A binder for this site has to cover a greasy strip of helix while also satisfying the charged and polar residues that border it. The target is the radial spoke head 14 homolog from Percomorphaceae, of which the sequence below may be a single domain. The structures and the binding effects described here were all computed, and only experiments could confirm them.

Target sequence: PEHPQNQREDSYLILMDPNRAPVAFGRRAVPQLFEQLQVQDPAHKVRALTSLCDLVHDPERLYQTVTGGFLEQLQVQLQDEDDAVRSKTCELLHLVMNHSIGR

Starting minibinder sequence: NDEEDEEEMERLRKEKAEKAREKDEALEESIRLLAAGDNGPEGLAELRRLYQERDRLEIEIVLIGLQLWRIARRMERRRRRRRRRQ

Predicted complex (target, then binder):
């Protein structure tokens, strides 16, 4: 009765990605993730930043990030005590700066 | 205004390039230490110092990059406004 696939199929249909924060629908997605950067937990911050890295590939979400005053918040995160928070913040800023919206 | 922005961008590019060179030198030194196989406390302490230096330089480089991006963006917006009026 051993299954060769070694699958617990029902488990992967429900699992959230542990490396990402949940993303709200619509226009609230970007602001809600930036609210999560106000929390002190570095793991929570890294998950929010990782979700933002995914979102800024969409031009509308990038535009929100650039025009909504959120870049100043990212500059604050560059001073975070946690290495992973700083590193992911650098990654997000590189993505923002490489996009053509400012060109 | 465009002349001032171009002068500031050149200053920032030079500063960014200097910090990038410093970061590359720190990386090169880290590689030399690892290749030498020095796993004693002094070797490990120096690797930690070089890692912290590279982290600091990366932050400074990103901040300069953001300054350059903001200047380039406002120059582009001024150019678009001039085209619209002409």
């Amino acid at each position: 009765p051993e299954h060769p696939q070694n699958q617990r199929e029902d488990s992967y249909l429900i699992l959230m990605d542990p490396n990402r924060a949940p993303v709200a629908f619509g226009r609230r997605a970007v602001p809600q993730l930036f609210e999560q950067l106000q929390v002190q937990d570095p793991a929570h911050k890294v998950r929010a930043l990782t979700s933002l890295c995914d979102l800024v590939h969409d031009p509308e979400r990038l535009y929100q990030t650039v025009t909504g005053g959120f870049l100043e918040q990212l500059q604050v995160q560059l001073q975070d005590e946690d290495d992973a928070v700083r590193s992911k913040t650098c990654e997000l800023l590189h993505l923002v700066m490489n996009h053509s919206i400012g060109r | 205004n465009d002349e001032e922005d171009e002068e500031e961008m050149e200053r920032l590019r030079k500063e960014k390039a200097e910090k990038a060179r410093e970061k590359d030198e720190a990386l090169e030194e880290s590689i030399r230490l690892l290749a030498a196989g020095d796993n004693g406390p002094e070797g490990l302490a120096e690797l930690r110092r070089l890692y912290q230096e590279r982290d600091r330089l990366e932050i400074e480089i990103v901040l300069i990059g953001l300054q350059l991006w903001r200047i380039a963006r406002r120059m582009e917006r001024r150019r678009r406004r001039r085209r619209r009026r002409q």

On the target, V66, L71, L78, C90, L93 and M97 offered mostly nonpolar surface. Among and around them lay the acids E72 and D83, the base R86, and the polar residues Q75, S87 and H94. The starting binder met this surface with its second helix. Its V62, L63, L66 and W69 supplied nonpolar contact, with I59 against L78. D55 and R70 formed salt bridges with target R86 and E72, and E58 hydrogen-bonded to H94. The first helix held residues that did not reach the target. This starting design was the first reference.

Trial 1 combined two swaps, L34A/V62T. Binder L34, on the first helix, had no lasting contact with the target, whereas V62, mid-interface on the second, lay against target C90, L93 and H94. The pair was predicted to be advantageous and became the new reference. T62 kept its contact with C90 and L93 and added a hydrogen bond to H94. That polar gain beside a largely nonpolar patch may have helped, but the trial could not separate it from the effect of L34A.

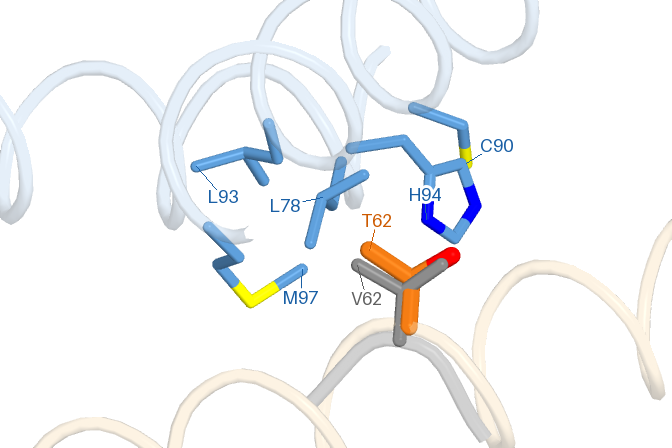
V62T on the binder, with the old side chain in gray, the new one in orange and target residues L78, C90, L93, H94 and M97 in blue. Throughout, dashed lines are the polar contacts of just the one model drawn; the text goes by what most predictions agree on, which may be fewer bonds.

Trial 2 tested R70M. In the reference, binder R70 sat toward the later part of the interface helix, with a salt bridge to target E72 and a hydrogen bond to Q75. Predicted affinity decreased sharply, and the reference was kept. M70 still lay against E72 and Q75, but only through nonspecific contact, and the separate D55–R86 salt bridge was also lost in the model. The likely reason is that an uncharged side chain could not answer the negative charge of E72.

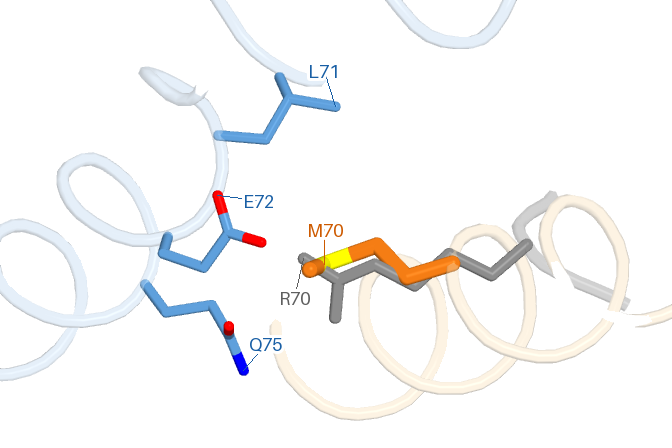
R70M on the binder, near target residues L71, E72 and Q75.

Trial 3 joined D55W/G65V. Binder D55, near the start of the contacting stretch, had been paired with target R86, and G65, farther along the same helix, only grazed M97. Together the swaps were predicted to be severely damaging, so neither was carried forward. W55 covered R86, S87 and C90, and V65 gained contact with M97, yet I59 lost its contact with R86. More contact did not mean better predicted binding here. The added bulk may have been hard to accommodate, at one position or both.

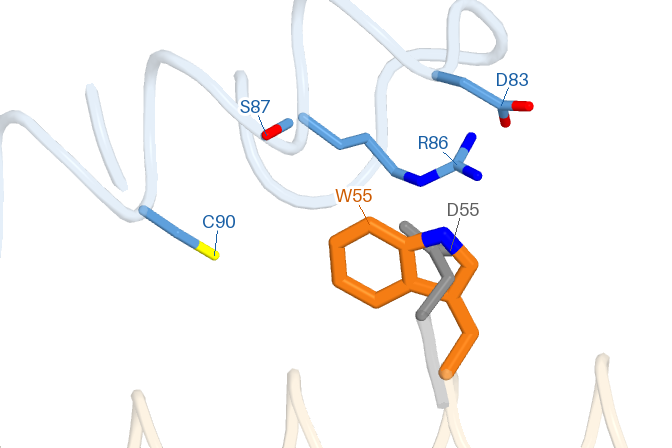
D55W on the binder, near target residues D83, R86, S87 and C90.

Trial 4 changed two neighbors, T62L/L63T. In the reference, binder T62 touched target C90 and L93 and hydrogen-bonded to H94, while L63 rested against L78. A large drop in predicted affinity followed, and the reference stood. L62 reached L78, C90, L93 and H94, but T63 was left with only fleeting contact to Q75 and L78. Losing a large nonpolar side chain at 63 is a plausible cause, although the simultaneous change at 62 prevents a firm assignment.

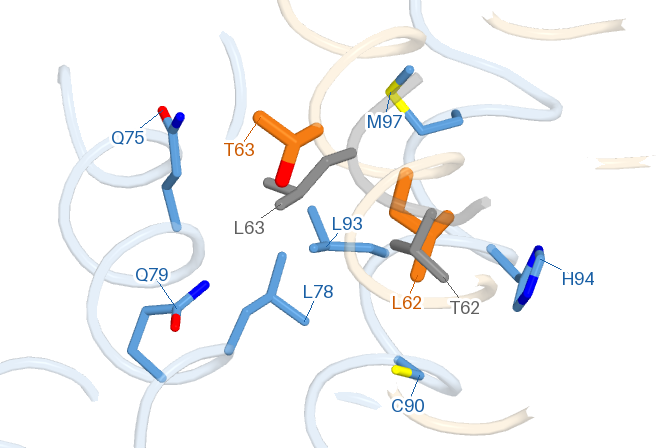
T62L/L63T on the binder, near target residues Q75, L78, Q79, C90, L93, H94 and M97.

Trial 5 examined position 63 alone, with L63D. The leucine being replaced made its nonpolar contact with target L78. This single swap was predicted to be strongly damaging and was not adopted. D63 formed a hydrogen bond to Q75, and nearby T62 picked up contact with L78, but neither gain was enough. An acidic side chain is a poor substitute for a greasy one beside a leucine, which probably explains the loss.

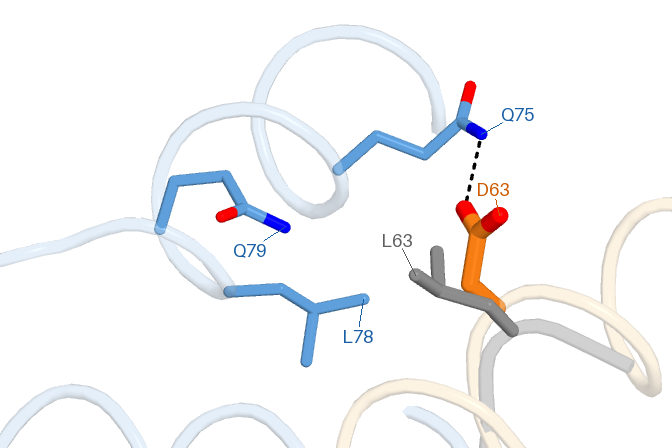
L63D on the binder, near target residues Q75, L78 and Q79.

Trial 6 returned to position 70 with R70E, reversing the charge of the residue that bridged to target E72 and hydrogen-bonded to Q75. Predicted affinity decreased, though less severely than with R70M, and the reference was unchanged. E70 held no lasting contact with the target. Repulsion between two acids would account for the direction of the result, but not for its being milder than the methionine swap.

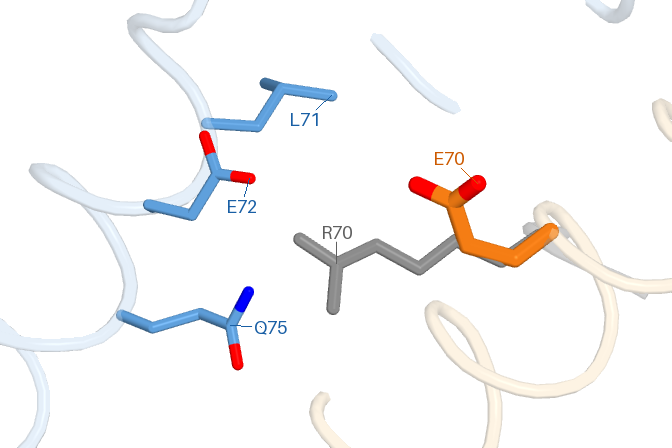
R70E on the binder, near target residues L71, E72 and Q75.

Trial 7 paired T62S/R73N. Binder T62 combined nonpolar contact to target C90 and L93 with a hydrogen bond to H94. R73, one of the later residues on the helix, made only marginal contact with V66, T67 and G102. The combination was predicted to be severely damaging, and the reference remained in place. S62 preserved the hydrogen bond but not the contact with C90 and L93, while N73 merely brushed R103. Serine's smaller nonpolar surface may have contributed, but R73N was not tested separately.

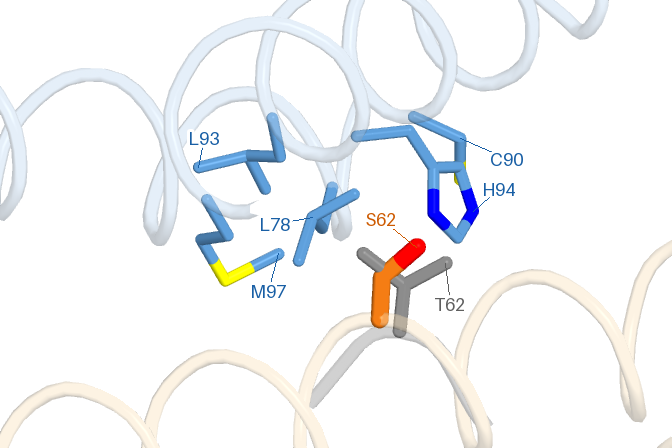
T62S on the binder, near target residues L78, C90, L93, H94 and M97.

Trial 8 introduced R70Q/R80A. Binder R70 held target E72 and Q75, and the side chain of R80, near the end of the helix, hydrogen-bonded to the backbone of target R103. The double swap was predicted to be damaging, and it was set aside. Q70 had only weak contact with L71 and Q75, and A80 had none that lasted. L66 gained contact with L93, but E58 lost its hydrogen bond to H94. Both swaps removed a positive charge and a polar interaction, so either could have lowered the prediction.

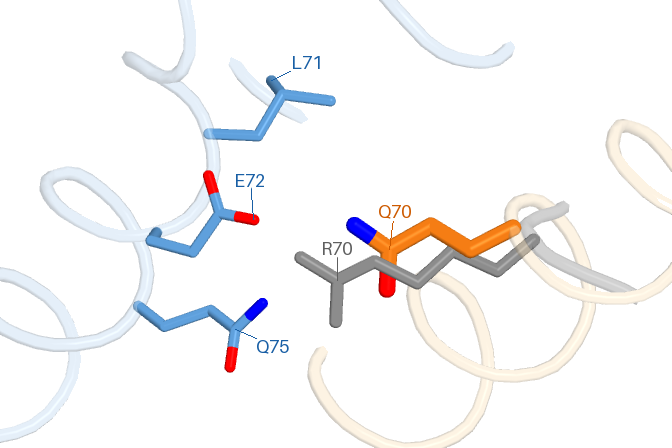
R70Q on the binder, near target residues L71, E72 and Q75.

Trial 9 was the single swap E76I. Binder E76 lay toward the end of the interface helix, against target G102 in a loop. The change was predicted to be tolerated, with affinity essentially level, and the reference kept its glutamate. I76 touched G102 only lightly. Since glycine has no side chain to engage, this position may simply offer little for either residue to exploit.

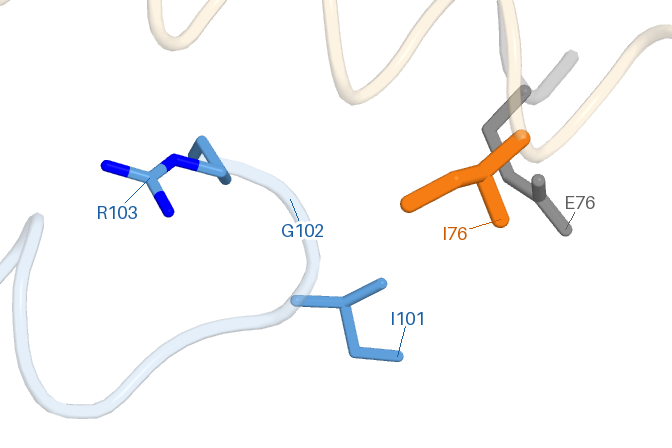
E76I on the binder, near target residues I101, G102 and R103.

Trial 10 brought in I31N/D55L. Binder I31 was on the first helix, without lasting target contact, and D55 supplied the salt bridge to target R86. The pair was predicted to be advantageous and became the new reference. L55 gave up the salt bridge for contact with D83 and S87, and neighboring Q52 gained a hydrogen bond to D83. Nonpolar contact and the new polar link may together have repaid the lost charge pair, though the share due to I31N is unknown.

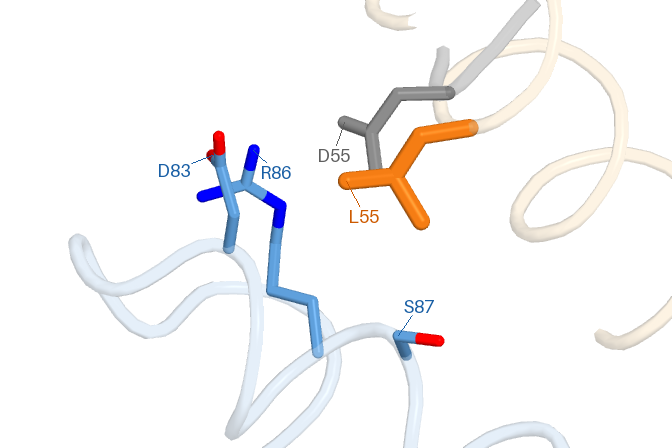
D55L on the binder, near target residues D83, R86 and S87.

Trial 11 tried A26V on the first helix, where the alanine had no lasting contact with the target. Predicted affinity was nearly unchanged, and A26 was retained. V26 did not reach the target either. Elsewhere, I59 regained contact with L78, with no clear benefit. A small nonpolar replacement away from the interface would be expected to matter little to binding.

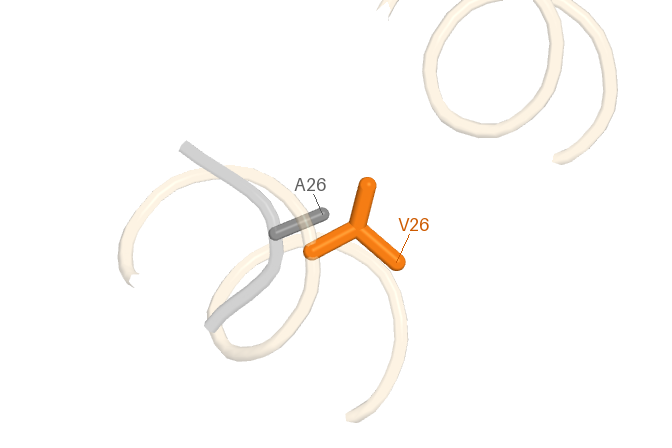
A26V on the binder, with no target residue close enough to be drawn.

Trial 12 shortened a side chain within the interface, I59V. Binder I59, one helical turn after L55, was in contact with target R86 and C90. This swap was predicted to be advantageous and became the new reference. V59 kept R86 but lost C90, while T62 gained contact with L78. The contacts alone do not clearly explain the improvement; a slightly smaller side chain may have fitted this crowded stretch better.

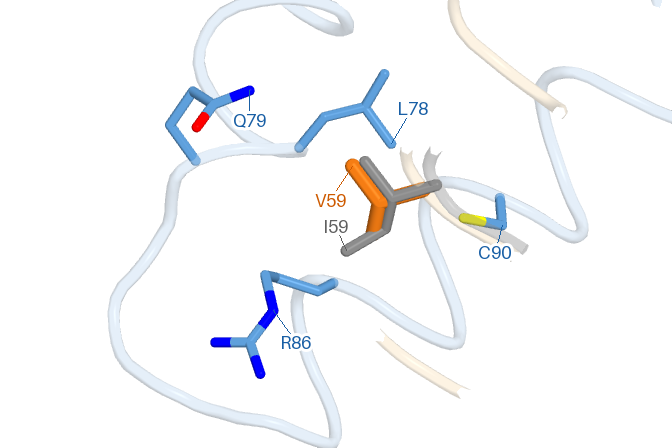
I59V on the binder, near target residues L78, Q79, R86 and C90.

Trial 13 combined L55D/R70Q. L55 was touching target D83 and S87, and R70 still held E72 and Q75. Predicted affinity fell steeply, leaving the reference as it was. D55 recovered the salt bridge with R86, but Q52 lost its hydrogen bond to D83, and Q70 made only weak contact with L71 and Q75. Removing the positive charge opposite E72 probably contributed, although the effect of restoring the aspartate could not be separated.

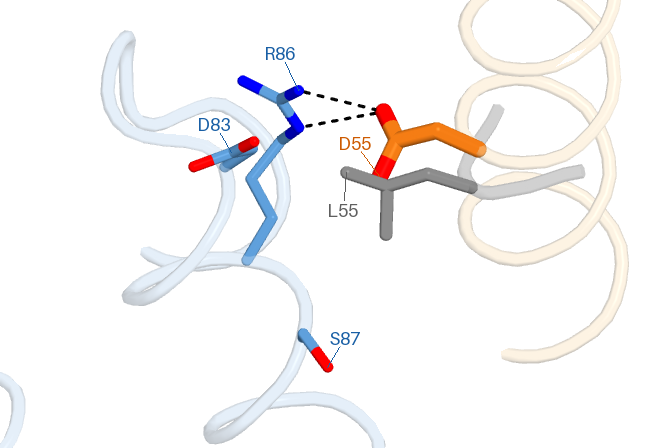
L55D on the binder, near target residues D83, R86 and S87.

Trial 14 replaced the polar residue at the leading edge of the interface, Q52F. Binder Q52 had been hydrogen-bonded to target D83. The swap was predicted to be highly damaging and was rejected. F52 remained against D83 but without the hydrogen bond. A nonpolar aromatic ring is a poor partner for an acid, which likely accounts for the result.

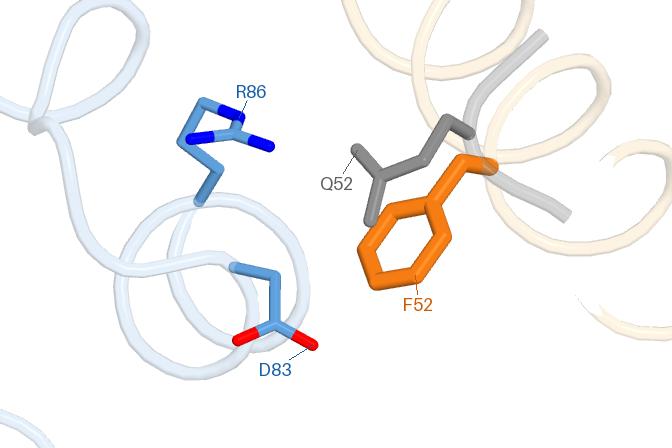
Q52F on the binder, near target residues D83 and R86.

Trial 15 made two swaps, R70K/E76R. R70 supplied the salt bridge to target E72 and the hydrogen bond to Q75, whereas E76 only skimmed G102. Together they were predicted to be tolerated, without a meaningful change in affinity, so the reference was kept. K70 retained the hydrogen bond to Q75 but showed no salt bridge to E72, and R76 had no lasting contact. Keeping a positive charge near E72 may explain why this pair avoided the losses seen with other replacements at 70.

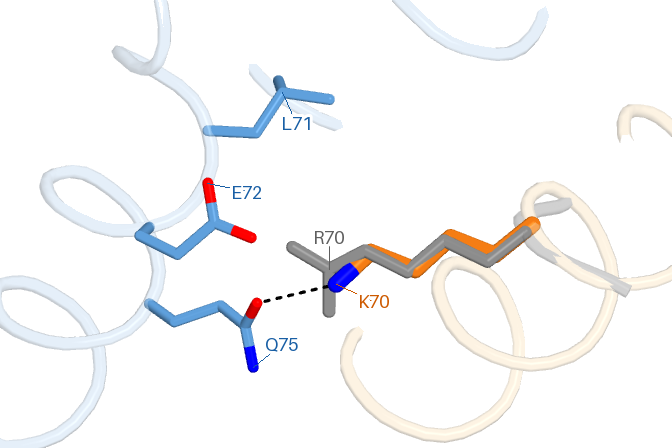
R70K on the binder, near target residues L71, E72 and Q75.

Trial 16 tested L63F/E76D. By this stage L63 was in contact with both target Q75 and L78, and E76 still made slight contact with G102. Predicted affinity again stayed about level, and neither swap was adopted. F63 covered the same two target residues, while D76 lost touch with G102. Phenylalanine probably sufficed because it is also large and nonpolar.

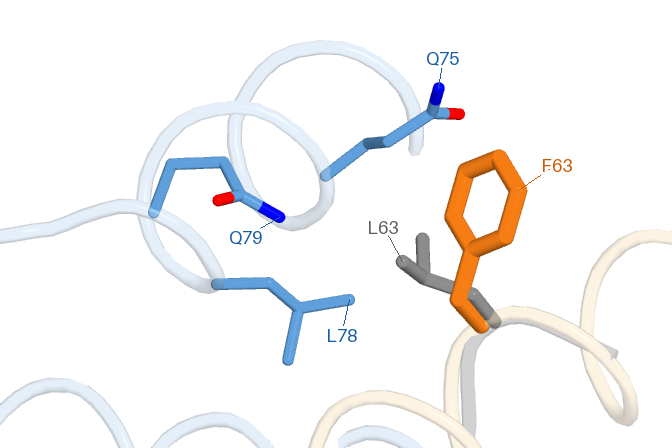
L63F on the binder, near target residues Q75, L78 and Q79.

The best design overall was therefore the reference set in trial 12, carrying I31N, L34A, D55L, I59V and V62T relative to the start. Its predicted affinity was far better than that of the starting design, and its interface was modelled with confidence.

Final minibinder sequence: NDEEDEEEMERLRKEKAEKAREKDEALEESNRLAAAGDNGPEGLAELRRLYQERLRLEVEITLIGLQLWRIARRMERRRRRRRRRQ

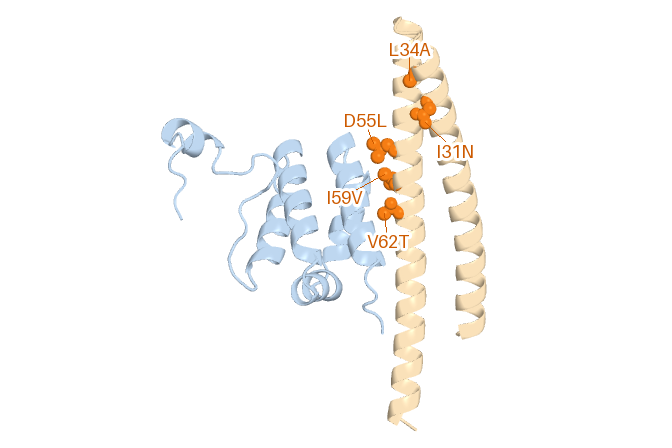
The whole final complex, with the target in pale blue, the binder in pale orange and the side chains that differ from the start as orange spheres.

For this target, the predictions favored a binder helix with a nonpolar core and selective polar contacts. Position 63 needed a large nonpolar side chain against L78 and Q75: leucine served well, phenylalanine was tolerated alongside E76D, and aspartate alone was strongly damaging. Position 70 favored a positive charge facing E72. Arginine was retained and lysine was tolerated in a pair, while methionine and glutamate each lowered predicted affinity.

At 62, threonine suited the mixed surface of C90, L93 and H94, though its gain came with L34A, and leucine and serine failed only in pairs. Position 59 favored valine over isoleucine. At 55, leucine was favored alongside I31N, while tryptophan and a return to aspartate failed in combinations that leave their own effects uncertain. Position 52 favored glutamine near D83 and disfavored phenylalanine.

L66 and W69 covered M97, with W69 also reaching V66 and L71; neither was varied, so their importance is inferred from contacts alone. Position 76 appeared permissive. The predictions therefore advise against placing an acid at 63, losing the positive charge at 70, or putting an aromatic ring at 52, and against assuming that more contact means stronger binding.